# Fitting a nanobody to an NlpC/P60 domain-containing protein

The site on this NlpC/P60 domain-containing protein posed a problem of mixed chemistry. Small hydrophobic patches lay among arginines, histidines and acidic side chains, so a binder had to cover nonpolar surface while accommodating the charged and hydrogen-bonding groups beside it.

Target sequence: MNINDYTGLPYDFRRRNCWHHVRNVRADAGLPTPMFDVTSPTAIDSAFDDGHANPKGLTRAFHPQNFDAVLLGVKHRGRIVWHAGVYYEGMVSHCELASRQVRLDSLEDLKDTYSEIEFWR

Starting nanobody: QVQLQESGGGLVQAGGSLRLSCAASGSDFILDVMGWYRQAPGKQRELVAHSIIGLPPDYADSVKGRFTISRDNAKNTVYLQMNSLKPEDTAVYYCNAALVGPGDPYDEYWGQGTQVTVSS

Structure prediction before any mutation:
Amino acid sequence: MNINDYTGLPYDFRRRNCWHHVRNVRADAGLPTPMFDVTSPTAIDSAFDDGHANPKGLTRAFHPQNFDAVLLGVKHRGRIVWHAGVYYEGMVSHCELASRQVRLDSLEDLKDTYSEIEFWR
Amino acid sequence: QVQLQESGGGLVQAGGSLRLSCAASGSDFILDVMGWYRQAPGKQRELVAHSIIGLPPDYADSVKGRFTISRDNAKNTVYLQMNSLKPEDTAVYYCNAALVGPGDPYDEYWGQGTQVTVSS
Repeated sequence: MNINDYTGLPYDFRRRNCWHHVRNVRADAGLPTPMFDVTSPTAIDSAFDDGHANPKGLTRAFHPQNFDAVLLGVKHRGRIVWHAGVYYEGMVSHCELASRQVRLDSLEDLKDTYSEIEFWR
Repeated sequence: QVQLQESGGGLVQAGGSLRLSCAASGSDFILDVMGWYRQAPGKQRELVAHSIIGLPPDYADSVKGRFTISRDNAKNTVYLQMNSLKPEDTAVYYCNAALVGPGDPYDEYWGQGTQVTVSS
């Protein structure tokens, strides 16, 4: 699989949000990933909060491996707002609303924006 | 600070039409994400339509071809034209708007809701 094949795919709230992208990439790699119900634009963040301490079907890892789910947290108004992507060889493939597309960014560069980083497999 | 006000709901016979409006006030910025959700009694709130600047409109499958979302960015206002209404469209319709953070939406705003009732 070539992780670059996803780059530039358009954001779509119901079909390619950040978590849907994680699920698509991991499914192409043969890895199961839980689905969360989405009932508002920020419901993806709320689903991560509900599953963060114990995400169904995933186990917390402290060192990244290719195809780990990566949770990226930014502090906002006294809480952590979570975004998600897929780890691959020091990079994170992630579909973000802010850029309207899938990006492939280095994990180190993402630390300039996100203060919390977690790996789940 | 951002406030959303819906209007245009009411009682209509099946096959009829309604146009919902939602005006945002209290923001000097154009809101990237505006849309409509609905909730029928005893059911989970569901997305009806989203307008995201720079992307095509997004619709729930149940309303495609019947409902049309549009917006007037100068007024921070979003509209939902609802045609060929069915009794199963009966719900409270909520306007929603969101501010987008570094990756995803991180603040959201909801209107008070407007009742749409479709009689057979």

The structures, and every verdict on whether binding rose, fell or held, came from computation rather than measurement. Residues are numbered sequentially along each chain, not by an antibody scheme.

## 1. Positions 100 and 105

The first mutant had leucine in place of Val100 and aspartate in place of Pro105, both in CDR3. The valine had rested on the target's Leu97 and Ala98, the proline on its Pro41 and Leu97. Relative to the starting design, predicted binding deteriorated sharply.

No reliable pose emerged. Extra bulk or a charge against nonpolar surface might have been responsible, but the two mutations could not be separated.

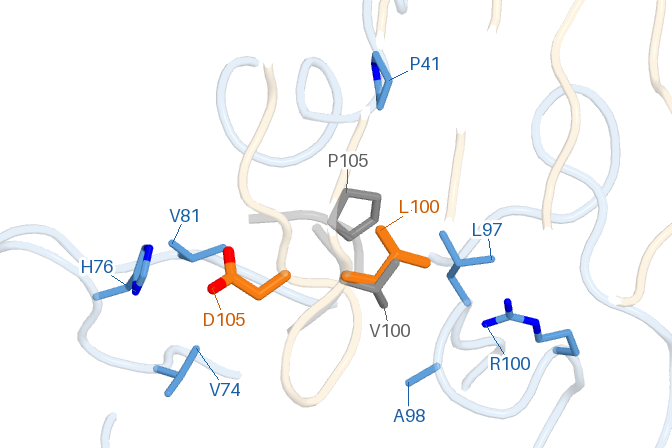
Leucine at 100 and aspartate at 105, laid onto the earlier pose near target Pro41, Leu97 and Ala98, with old side chains gray, new ones orange and target residues blue. Only one of the repeated predictions is pictured each time, with dashes for its possible hydrogen bonds; the text goes by what most predictions agree on, which may be fewer bonds.

## 2. Position 103

This mutant carried leucine in place of CDR3 Gly103, whose backbone had hydrogen-bonded to the backbone of target Leu97 and Ala98, and to target Tyr114. The predicted effect on binding was strongly negative.

The complex again could not be modelled with confidence. Such a close backbone approach probably left little room for a side chain.

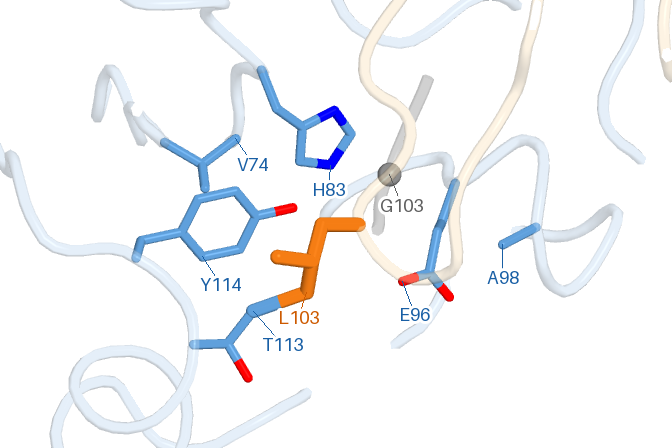
Leucine in place of Gly103, with target Glu96, Ala98 and Tyr114.

## 3. Position 105

Alanine was put in place of Pro105, the CDR3 residue lying against target Pro41 and Leu97. The complex was predicted to form more readily, and this mutant became the running best.

The pose shifted. Ala105 settled against target His76 and Val81, while the binder's Tyr37 and Asn96 left target Pro41. Removing the proline ring may have freed the loop to seat differently.

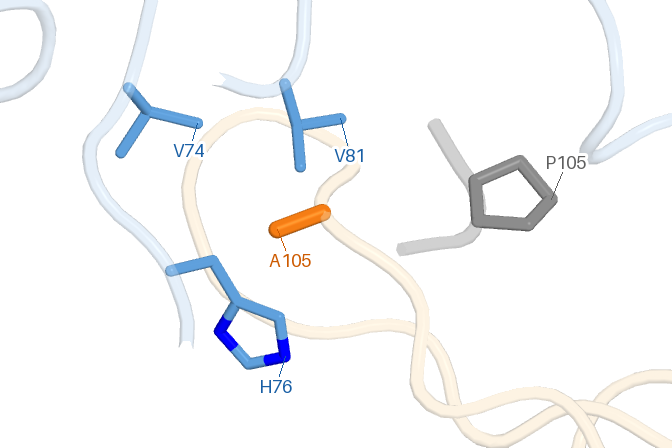
Alanine in place of Pro105, with the old binder laid onto the new pose beside target Val74, His76 and Val81.

## 4. Position 103

Leucine in place of Gly103 was tried on the Ala105 background, where the glycine backbone bonded to target Tyr114. Against the running best, modelled binding fell steeply.

Leu103 touched target Thr113 and Tyr114, but the backbone bond disappeared and the binder's Glu108 lost its packing on target Thr42. The side chain seemed to displace the loop.

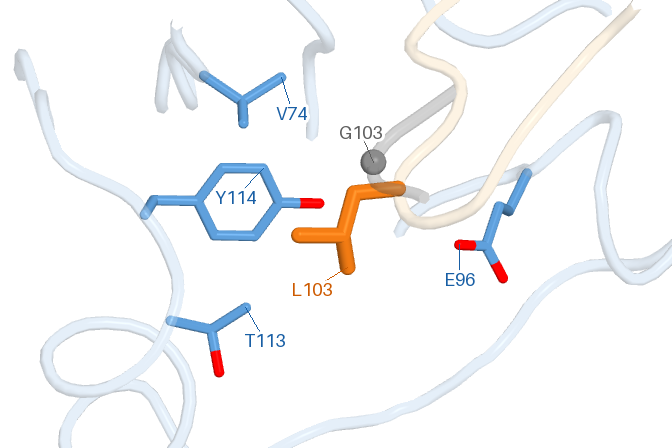
Leucine in place of Gly103, near target Thr113 and Tyr114.

## 5. Position 101

Here tyrosine stood in place of CDR3 Gly101, which had only grazed target Ala98. The computed effect on binding was positive, and the tyrosine was carried forward.

Its ring lay against target His76, and the binder's Tyr106 gained a hydrogen bond to target Arg79. This glycine apparently bordered free space where an aromatic ring could meet the histidine.

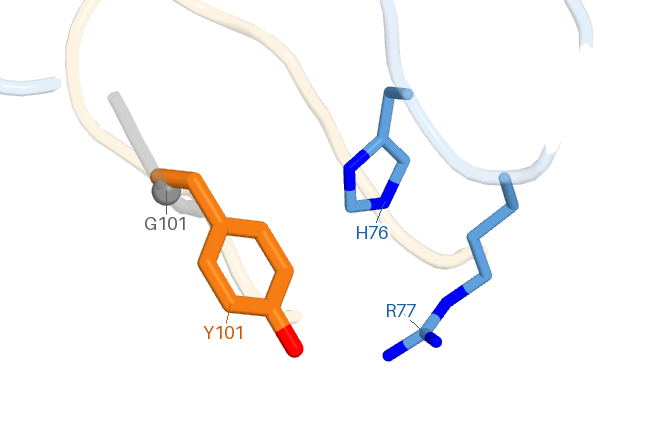
Tyrosine in place of Gly101, with target His76 and Arg77.

## 6. Position 103

With Tyr101 present, leucine was again put in place of Gly103, still bonded through its backbone to target Tyr114. The complex was expected to form less readily.

Leu103 kept that bond and packed against target Val74, Thr113 and Tyr114, but the binder's Tyr106 lost its hydrogen bonds to target Asp45 and Arg79. Local packing was probably bought at a cost further along the loop.

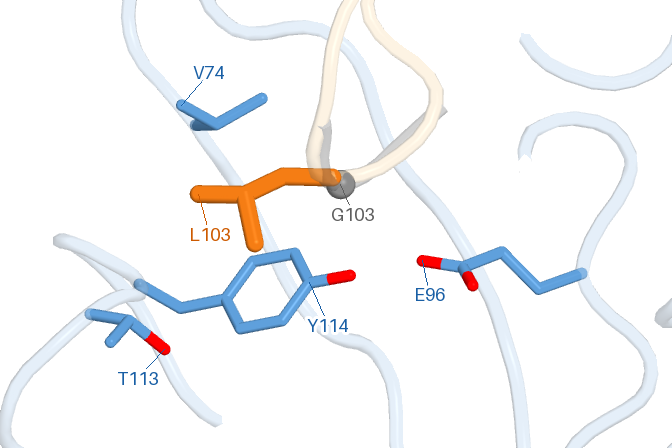
Leucine in place of Gly103, among target Val74, Thr113 and Tyr114.

## 7. Position 59

This mutant had arginine in place of CDR2 Tyr59, which by then only brushed target Arg14. Predicted binding remained essentially unchanged, and the running best stood.

The arginine was just as marginal a contact, which probably explained why the added positive charge mattered so little.

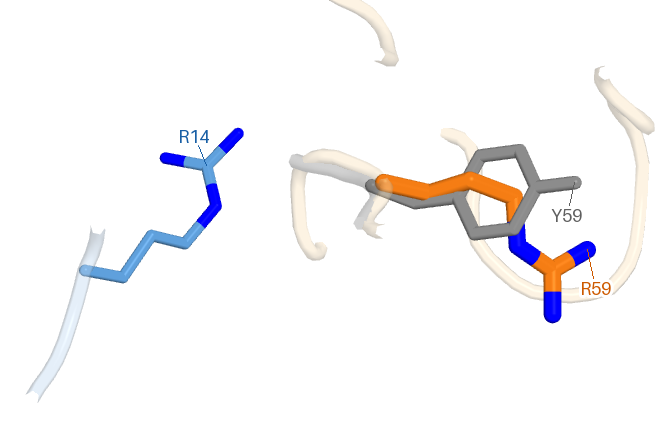
Arginine in place of Tyr59, beside target Arg14.

## 8. Position 108

Tryptophan was put in place of CDR3 Glu108, which had both touched and hydrogen-bonded to target Thr42. The predicted effect on binding was neutral, and the mutation was not kept.

Trp108 covered target Pro41 and Thr42, but the hydrogen bond to Thr42 went, as did the one between the binder's Tyr106 and target Asp45. Gains and losses may have cancelled.

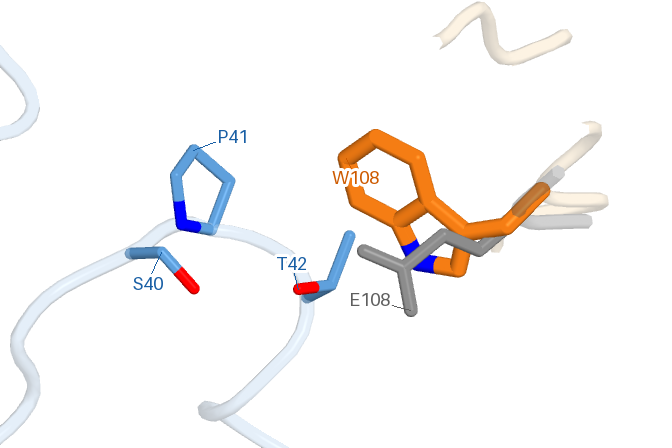
Tryptophan in place of Glu108, with target Ser40, Pro41 and Thr42.

## 9. Positions 103 and 106

Serine in place of Gly103 came with leucine in place of Tyr106, also in CDR3. The glycine had bonded to target Tyr114. The tyrosine had packed on target Thr42, Asp45 and Val81, hydrogen-bonding to Asp45, Arg79 and, through its backbone, His76. The modelled complex formed less readily.

Ser103 hydrogen-bonded to target Glu96 and Tyr114 and to the backbone of Leu97 and Ala98. Leu106, however, made only packing contacts, with target His76 and Val81, and the binder's Tyr101 came off His76. Either mutation could have caused the decline.

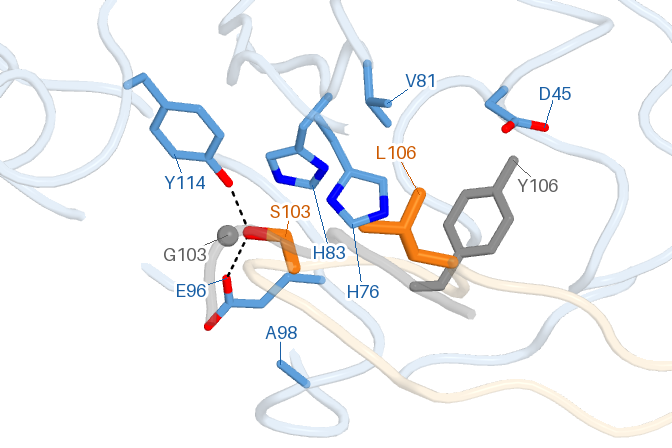
Serine at 103 and leucine at 106, with target Asp45, His76, Val81, Glu96 and Tyr114.

## 10. Positions 58 and 105

This mutant combined tyrosine in place of CDR2 Asp58 with proline in place of Ala105. The aspartate had formed a salt bridge with target Arg14 while sitting near Asp12, and the alanine had touched target His76. Predicted binding deteriorated markedly.

The pose moved, leaving Pro105 on target Pro41, Ile44 and Leu97. Tyr58 touched target Arg14 but could not pair with its charge. Restoring proline probably undid the earlier gain, though the lost salt bridge may also have contributed.

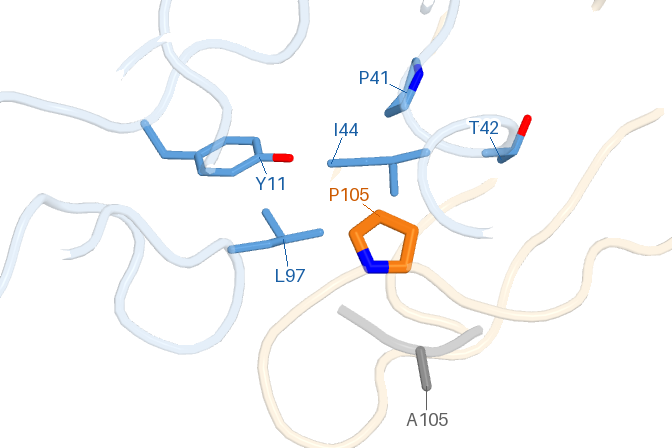
Proline in place of Ala105, with the old binder laid onto the new pose near target Pro41, Ile44 and Leu97.

## 11. Positions 32 and 106

Glutamate in place of CDR1 Asp32, the salt-bridge partner of target Arg100, was paired with methionine in place of Tyr106, which had bonded to target Asp45 and Arg79. The computed effect on binding was neutral, so neither was retained.

Glu32 preserved the salt bridge. Met106 traded the hydrogen bonds for packing on target Thr42 and Leu97, suggesting that the tyrosine's polar contacts were replaceable, at least in this pairing.

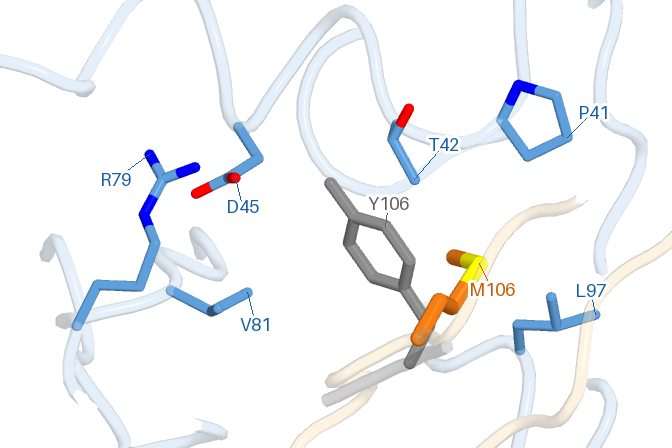
Methionine in place of Tyr106, with target Thr42, Asp45, Arg79 and Leu97.

## 12. Positions 103 and 104

Alanine in place of Gly103 accompanied glutamate in place of Asp104. The glycine had bonded to target Tyr114, and its CDR3 neighbor to the backbone of target Leu97 and Ala98, despite the like charge of Glu96 nearby. The complex was predicted to form far less readily.

Ala103 took over those backbone partners, and Glu104 reached target Cys18 and His83. The binder's Ala105 left target His76, and its Tyr106 lost the bond to target Asp45. The loop appeared to have slipped, though neither mutation could be blamed alone.

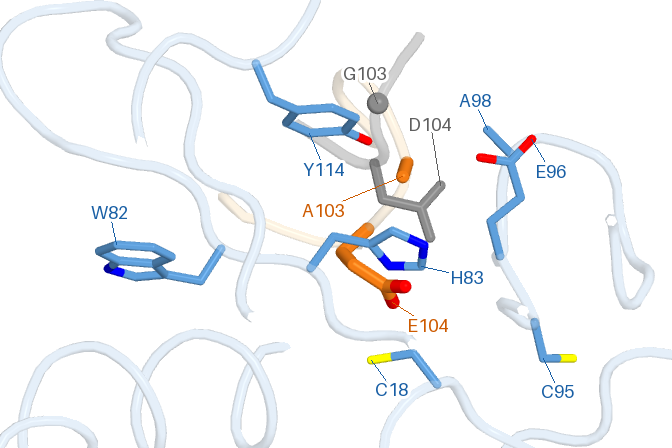
Alanine at 103 and glutamate at 104, with target Cys18, His83, Glu96 and Ala98.

## 13. Position 108

Aspartate was tried in place of Glu108, the CDR3 partner of target Thr42. Relative to the running best, predicted binding held steady, and glutamate stayed.

The shorter acid still hydrogen-bonded to the threonine. Together with the tryptophan mutant, this suggested a permissive position.

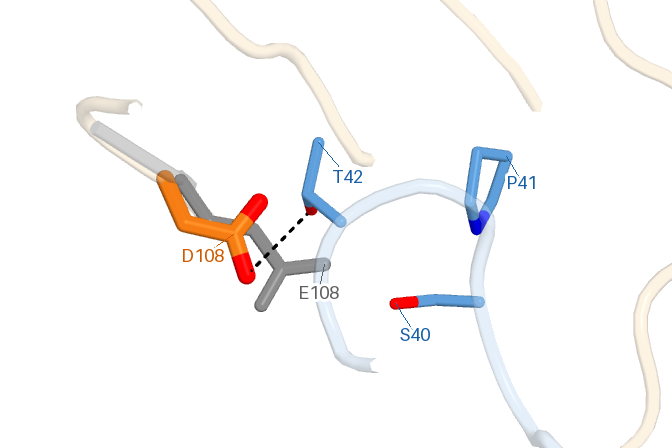
Aspartate in place of Glu108, near target Thr42.

## 14. Position 105

This mutant had methionine in place of Ala105, which had rested on target His76. The modelled effect on binding was negative.

Met105 touched target Val74 as well as His76, but the binder's Tyr106 lost its packing on target Asp45. The longer side chain may have nudged its neighbor aside.

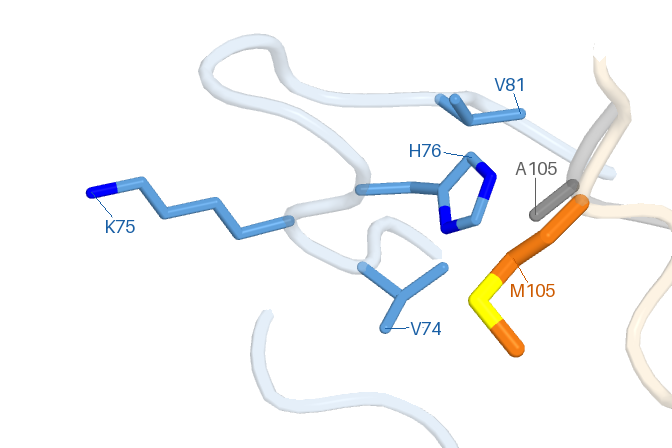
Methionine in place of Ala105, with target Val74, His76 and Val81.

## 15. Positions 50 and 98

Methionine in place of CDR2 His50 was combined with leucine in place of the binder's CDR3 Ala98. The histidine had packed on target Phe13, while the alanine had no consistent partner. The complex was expected to form more readily, and both mutations entered the running best.

Met50 spanned target Phe13 and Pro41, and Leu98 reached Pro41 and Thr42, although the binder's Glu108 lost its hydrogen bond to Thr42. Fuller nonpolar cover of the target's proline was the likely benefit, credited only to the pair.

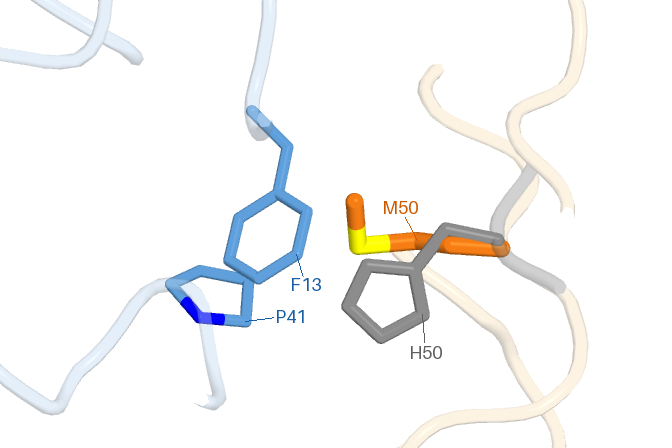
Methionine in place of His50, with target Phe13 and Pro41.

## 16. Positions 102 and 108

Lysine in place of Pro102 came with glutamine in place of Glu108, both in CDR3. The proline had lightly touched target Glu96, Ala98 and Thr113, and the glutamate had skimmed target Thr42. Predicted binding dropped sharply.

Lys102 packed on target Thr113 and Gln108 on Thr42, but the binder's Gly103 lost its bond to target Tyr114 and its Leu98 left target Pro41. Since position 108 had tolerated other residues, losing the proline's hold on loop shape was the likelier cause, though it was not tested alone.

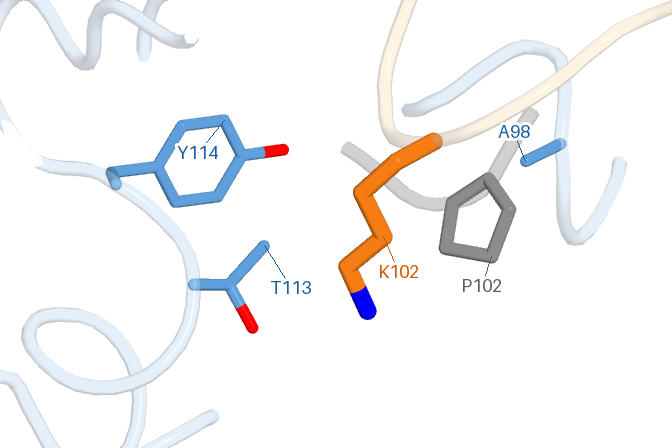
Lysine in place of Pro102, with target Ala98, Thr113 and Tyr114.

## What the predictions favored

The best design overall was mutant 15, carrying Met50, Leu98, Tyr101 and Ala105. It had a confidently modelled interface and was predicted to bind far better than the starting nanobody.

Final sequence: QVQLQESGGGLVQAGGSLRLSCAASGSDFILDVMGWYRQAPGKQRELVAMSIIGLPPDYADSVKGRFTISRDNAKNTVYLQMNSLKPEDTAVYYCNALLVYPGDAYDEYWGQGTQVTVSS

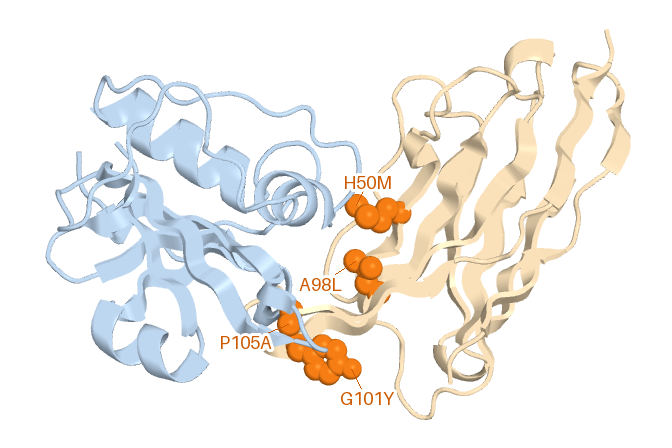
The final complex, with the target pale blue, the binder pale orange and the side chains that differ from the start as orange spheres.

CDR3 carried much of the interface. The predictions favored glycine at binder position 103, its backbone bonded to target Glu96 and Tyr114, with alanine at 105 and tyrosine at 101 against target His76. They also favored the nonpolar pair Met50 and Leu98 over target Phe13, Pro41 and Thr42.

The binder's Asp32, Asp58 and Asp107 met the target's Arg100, Arg14 and Arg77, respectively, although none was tested alone. Its Asp104 bonded to the backbone of target Leu97 and Ala98, and its Tyr106 linked target Asp45 and Arg79. Binder positions 59 and 108 appeared tolerant.

The predictions argued against leucine at 103 and proline or methionine at 105, and, less certainly, against disturbing Pro102 or Asp104. This target appeared to want added bulk where the binder left surface uncovered, and small residues at 103 and 105, where CDR3 approached it closely.